Designing an antibody Fv against a tail fiber protein

The target is a tail fiber protein: MKITHKKEEVTTVDLNSLPSGTVFRFPDNTTLYVKGSVSESPNVTINSDRAITLRLSDGNVTAPSIWCRVIPVSAELLVDNT

The starting Fv, with heavy (HC) and light (LC) chains each numbered sequentially: VH: DVKLVESGGGLVKLGGSLKLSCAASGFDIEDYFMSWVRQTPEKRLELVAVISPSGDKKYYPDTVKGRFTISRDNAQNTLYLQMSSLKSEDTALYYCARMNEENYFIFAYWGQGTTLTVSS VL: DVVMTQTPLSLPVSLGDQASISCRSSQSLLDSFGDTDLHWYLQKPGQSPKLLIYKGYQRASGVPDRFSGSGSGTDFTLKISRVEAEDLGVYFCSQDYNNSVTFGGGTKLEIK

All structures and binding effects described here are predicted by computation rather than measured in a laboratory.

What happens if we change HC Glu102 to Pro, when this CDR-H3 glutamate rests against target Phe26 and Tyr33, hydrogen-bonds to that tyrosine and forms a salt bridge with target Arg55? Predicted affinity falls sharply, and the starting design stays. No reliable binding pose emerges, probably because proline cannot supply those polar bonds and also constrains the loop.

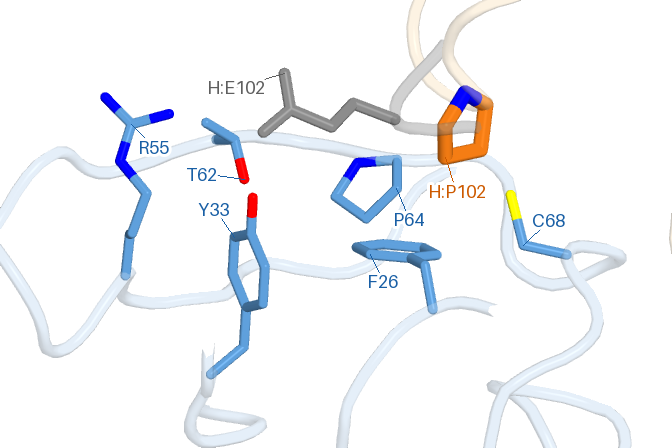
HC Glu102 to Pro near target Phe26, Tyr33 and Arg55, with the old side chain gray, the new one orange and target residues blue. Each close-up shows one of several predicted models, with close polar atoms joined by dashes; only those that persist from model to model count as bonds in the text.

How about HC Pro53 to Tyr, HC Glu101 to Tyr and LC Ser32 to Ala together? The proline lies against target Arg69, the glutamate touches target Phe26 and hydrogen-bonds to Asn29, and the serine has no steady partner. The predicted loss is large, and the set is dropped. The complex cannot be placed with confidence; the bulky tyrosines may crowd the interface.

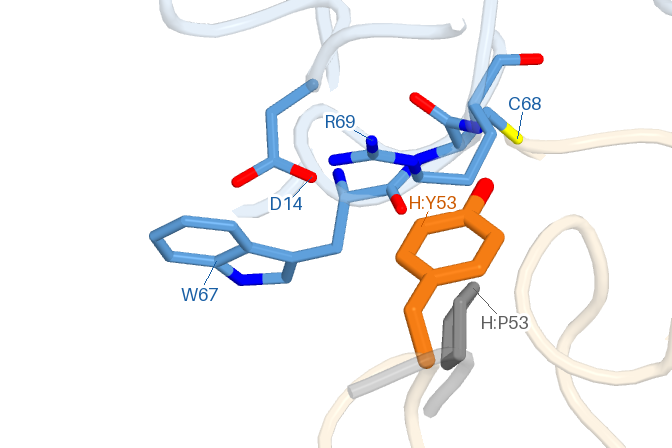
HC Pro53 to Tyr, overlaid on the earlier design's pose, near target Trp67 and Arg69.

In CDR-H1, HC Glu30 grazes target Arg69, while HC Asp31 touches target Thr12 and Pro27 and hydrogen-bonds to the threonine. What follows from HC Glu30 to Ser with HC Asp31 to Tyr? The modelled interface improves, making this the best design so far. Ser30 still grazes the arginine, and Tyr31 covers the same patch without the hydrogen bond. Bonds from HC Tyr32 to the target Pro27 backbone and from LC Gln58 to target Arg55 also disappear. A ring may suit the proline's nonpolar surface better than a charge does, but the contacts do not clearly explain the gain.

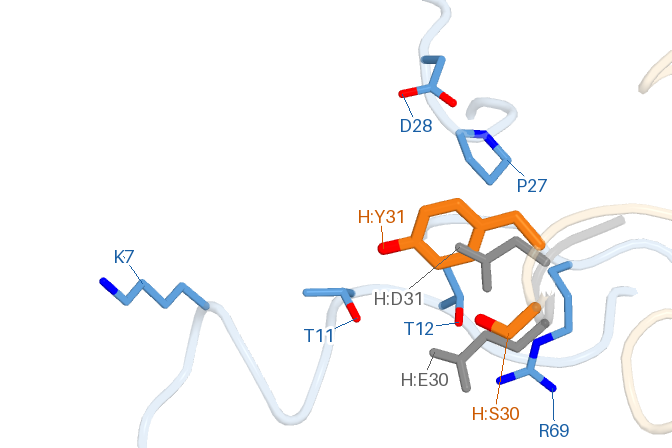
HC Glu30 to Ser and HC Asp31 to Tyr near target Thr12, Pro27 and Arg69.

With LC Gln58 now lacking a steady partner, what does LC Gln58 to Tyr do? Predicted affinity is essentially unchanged, so glutamine stays. The tyrosine finds no lasting contact either, and LC Phe33 loses touch with target Asn47.

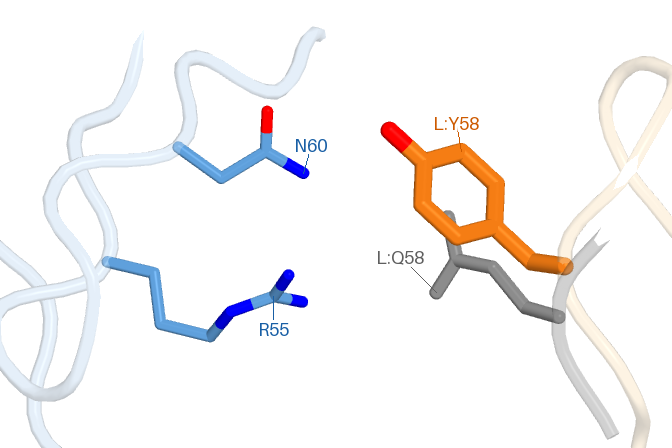
LC Gln58 to Tyr near target Arg55 and Asn60.

What of HC Glu101 to Gln, where the glutamate at this stage only leans on target Phe26? This substitution is expected to enhance affinity, and it is carried forward. Glutamine keeps that contact and hydrogen-bonds to the target Pro27 backbone. Elsewhere, HC Glu102 reaches target Thr62, and LC Ser32 bonds to the target Thr45 backbone. The likely reason is that an amide can donate a hydrogen bond to a backbone carbonyl, which a charged carboxylate cannot.

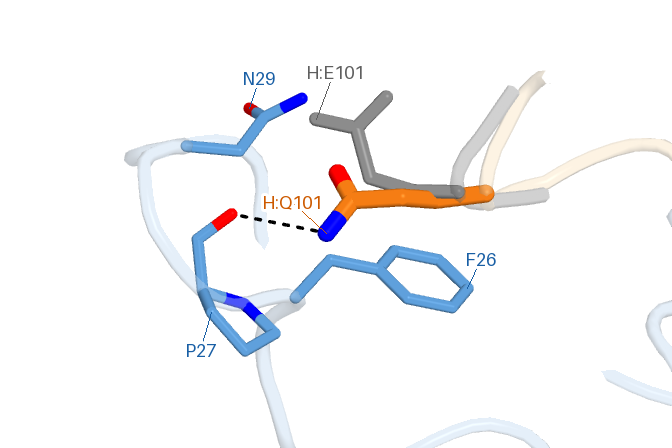
HC Glu101 to Gln near target Phe26, Pro27 and Asn29.

What would you expect from HC Tyr31 to Arg, HC Tyr32 to Asn and LC Asp96 to Gly? Tyr31 covers target Thr12 and Pro27, Tyr32 hydrogen-bonds to target Asp28, and Asp96 brushes target Arg50. The variant scores far below the best design so far. Its pose is too uncertain to read, though removing neighboring rings plausibly strips CDR-H1 of useful surface.

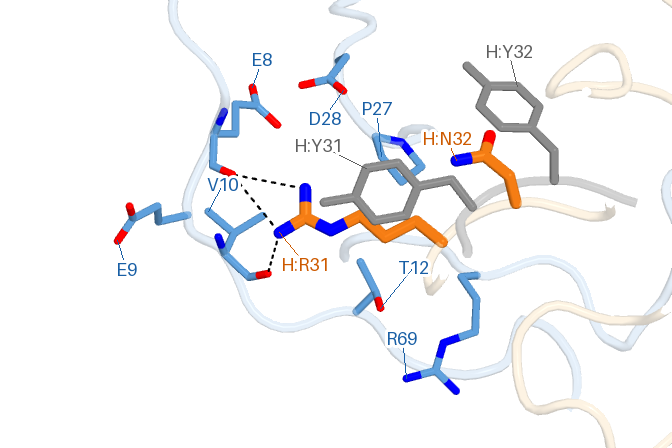
HC Tyr31 to Arg and HC Tyr32 to Asn near target Thr12, Pro27 and Asp28.

HC Phe105, in CDR-H3, only just reaches target Arg50. How does HC Phe105 to Tyr fare? It scores about level and is not kept. The contact remains marginal, so the added hydroxyl seems to find nothing useful to do.

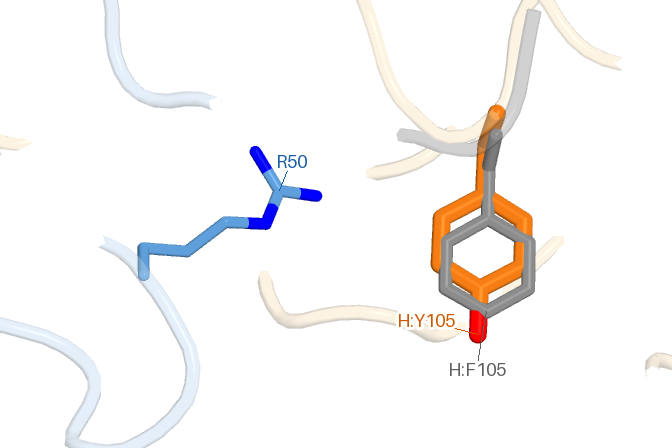
HC Phe105 to Tyr near target Arg50.

And if we combine HC Phe33 to Ser, HC Phe105 to Leu and LC Lys55 to Arg? Phe33 sits against target Ser65, Trp67 and Cys68, Phe105 skims target Arg50, and Lys55 holds a like charge near that arginine. The combination is expected to reduce affinity greatly and is discarded. No dependable pose is found. Losing the Phe33 ring is a plausible cause, although this round cannot separate it from the other changes.

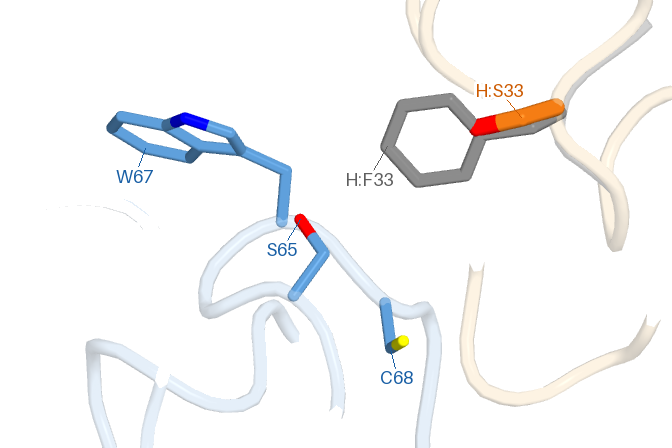
HC Phe33 to Ser near target Ser65, Trp67 and Cys68.

In CDR-L1, LC Ser32 bonds to the target Thr45 backbone and LC Asp35 lightly contacts target Val61. What comes of LC Ser32 to Lys with LC Asp35 to Asn? There is no clear predicted gain or loss, and neither is adopted. Both contacts persist, suggesting that the backbone bond does not require serine, while LC Phe33 slips off target Arg50.

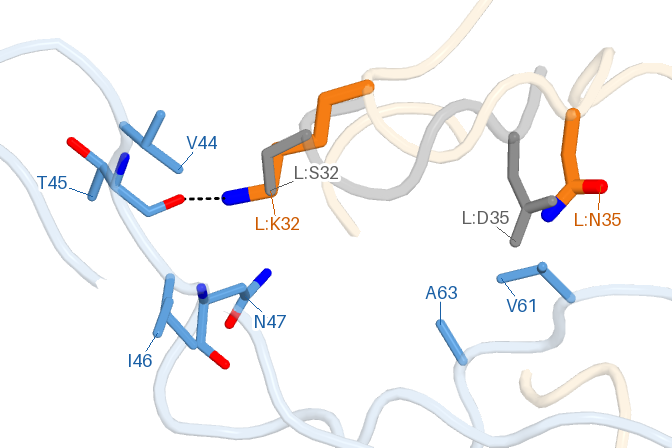
LC Ser32 to Lys and LC Asp35 to Asn near target Thr45 and Val61.

HC Tyr32 hydrogen-bonds to target Asp28, so what does HC Tyr32 to Arg bring? Predicted affinity falls, and tyrosine stays. Despite the nearby acid, arginine makes no stable contact. HC Gln101 also loses its bond to the target Pro27 backbone, though LC Lys55 is no longer close to target Arg50. Perhaps the rigid ring positions its hydroxyl and supports its neighbors in a way a flexible chain cannot.

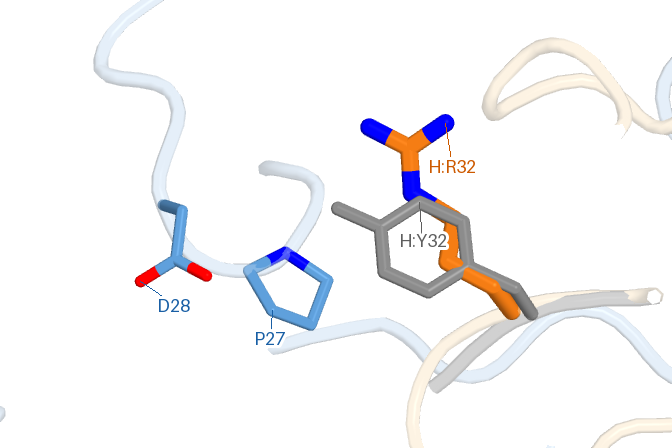
HC Tyr32 to Arg near target Pro27 and Asp28.

Where do HC Phe33 to Trp, LC Phe33 to Tyr and LC Asp35 to Tyr take us? The HC ring meets target Ser65, Trp67 and Cys68, the LC ring meets target Ile46, Arg50, Ile52 and Ala63, and the aspartate grazes target Val61. The modelled interface deteriorates badly, so none is retained. Yet LC Tyr33 adds a bond to the target Asn47 backbone, and LC Tyr35 bonds to the backbone of target Val61 and Thr62. Against that, HC Trp33 loses target Cys68 and HC Glu102 loses target Thr62. The larger side chains may spoil the fit by more than their new bonds repay.

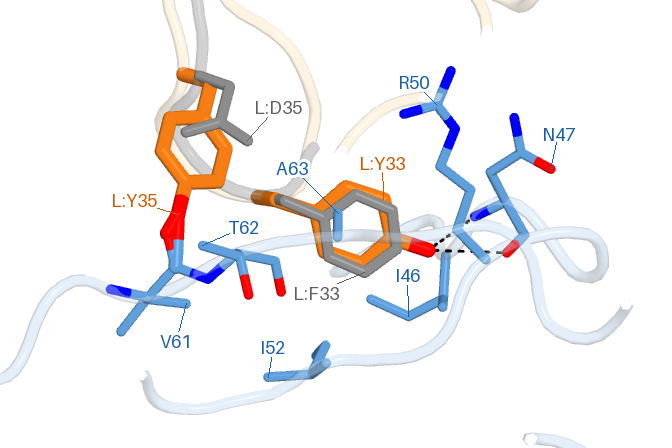
LC Phe33 to Tyr and LC Asp35 to Tyr near target Asn47, Ile52, Val61 and Thr62.

What about LC Gln58 to Lys, with this CDR-L2 glutamine now at the fringe of target Arg55 and Asn60? Predicted affinity holds steady, and the best design so far stands. Lysine only brushes the asparagine, while HC Tyr31 picks up target Asp28. As tyrosine was also neutral here, the position appears tolerant.

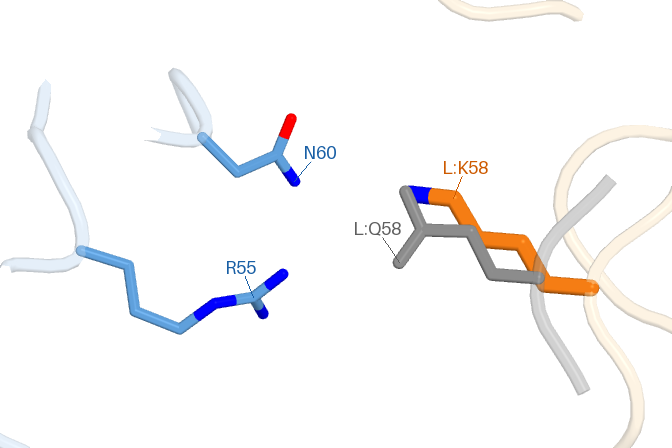
LC Gln58 to Lys near target Arg55 and Asn60.

How do HC Tyr31 to Phe, HC Pro53 to Val and LC Asp35 to Gly play out? The tyrosine lies on target Thr12 and Pro27, the proline on target Arg69, and the aspartate just reaches target Val61. The result is a predicted loss, and the set is left behind. Phe31 trades target Thr12 for Asp28, Val53 keeps its partner, and Gly35 has none. LC Phe33 leaves target Arg50 and Ala63 for Val38, and HC Gln101 loses its backbone bond. Such scattered changes suggest a shifted fit that cannot be assigned to one substitution.

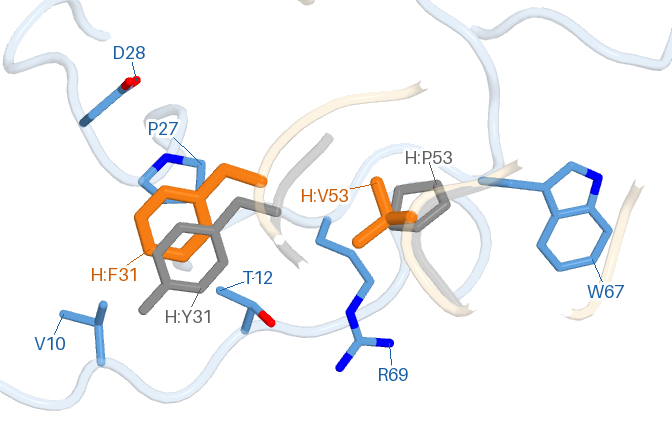
HC Tyr31 to Phe and HC Pro53 to Val near target Thr12, Pro27, Asp28 and Arg69.

Suppose we pair HC Phe33 to Trp, at the ring on target Ser65, Trp67 and Cys68, with LC Asp35 to Gln, at the edge of target Val61. What then? The pair scores below the best design so far. Gln35 bonds to the target Val61 backbone, but Trp33 again gives up target Cys68. The repetition hints that tryptophan fits this patch poorly, though it is never tested alone.

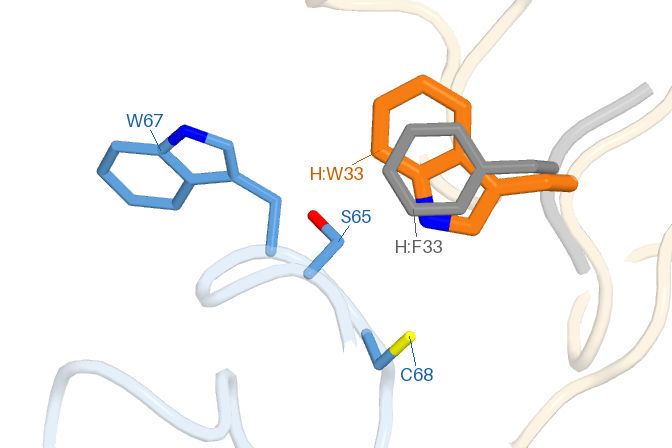
HC Phe33 to Trp near target Ser65, Trp67 and Cys68.

What do you make of HC Met99 to Asn, LC Asp35 to Asn and LC Asn99 to Asp? The methionine has no steady target contact, the aspartate skims target Val61, and the CDR-L3 asparagine hydrogen-bonds to target Asp49. Predicted affinity rises, and all three are kept. LC Asp99 bonds to target Asn47 and forms a salt bridge with Arg50, LC Asn35 bonds to the target Val61 backbone, and HC Asn99 has no lasting partner. HC Gln101 gains a bond to target Asn29, LC Ser32 loses its backbone bond, and LC Phe33 and Lys55 no longer adjoin target Arg50. Pairing that arginine with an acid is a plausible explanation, but no variant isolates it.

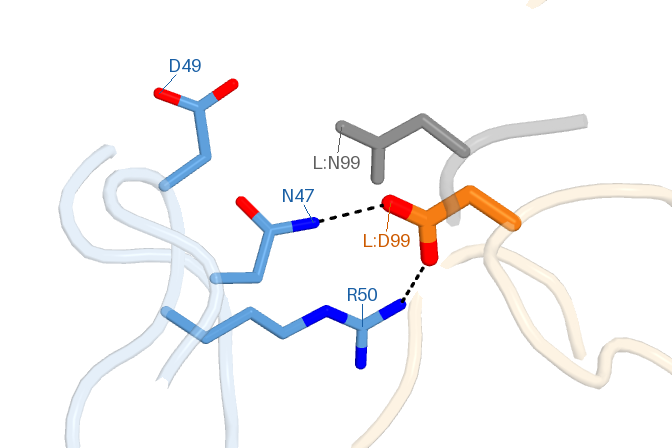
LC Asn99 to Asp near target Asn47, Asp49 and Arg50.

This design is the overall best, with predicted affinity far above the start. It carries HC Ser30, Tyr31, Asn99 and Gln101, plus LC Asn35 and Asp99: VH: DVKLVESGGGLVKLGGSLKLSCAASGFDISYYFMSWVRQTPEKRLELVAVISPSGDKKYYPDTVKGRFTISRDNAQNTLYLQMSSLKSEDTALYYCARNNQENYFIFAYWGQGTTLTVSS VL: DVVMTQTPLSLPVSLGDQASISCRSSQSLLDSFGNTDLHWYLQKPGQSPKLLIYKGYQRASGVPDRFSGSGSGTDFTLKISRVEAEDLGVYFCSQDYNDSVTFGGGTKLEIK

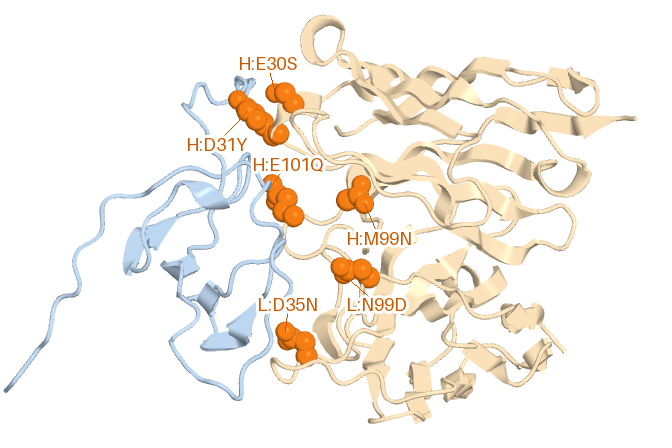
The final complex, with the target pale blue, the binder pale orange and side chains that differ from the start as orange spheres.

So what does this target want? The predictions favor an aromatic CDR-H1: HC Tyr31 over target Thr12 and Pro27, HC Tyr32 bonded to target Asp28, and HC Phe33 against target Ser65, Trp67 and Cys68. HC Pro53 on target Arg69 and LC Phe33 on target Ile46, Ile52 and Val61 add further packing. Amides appear suited to exposed target backbone, most clearly at HC Gln101 and possibly at LC Asn35. Acids face the target's arginines, HC Glu102 at Arg55 and LC Asp99 at Arg50.

The predictions argue against proline at HC 102 and arginine at HC 32. With less certainty, because those substitutions came in groups, they also disfavor shrinking or enlarging HC Phe33 and adding several bulky rings at once.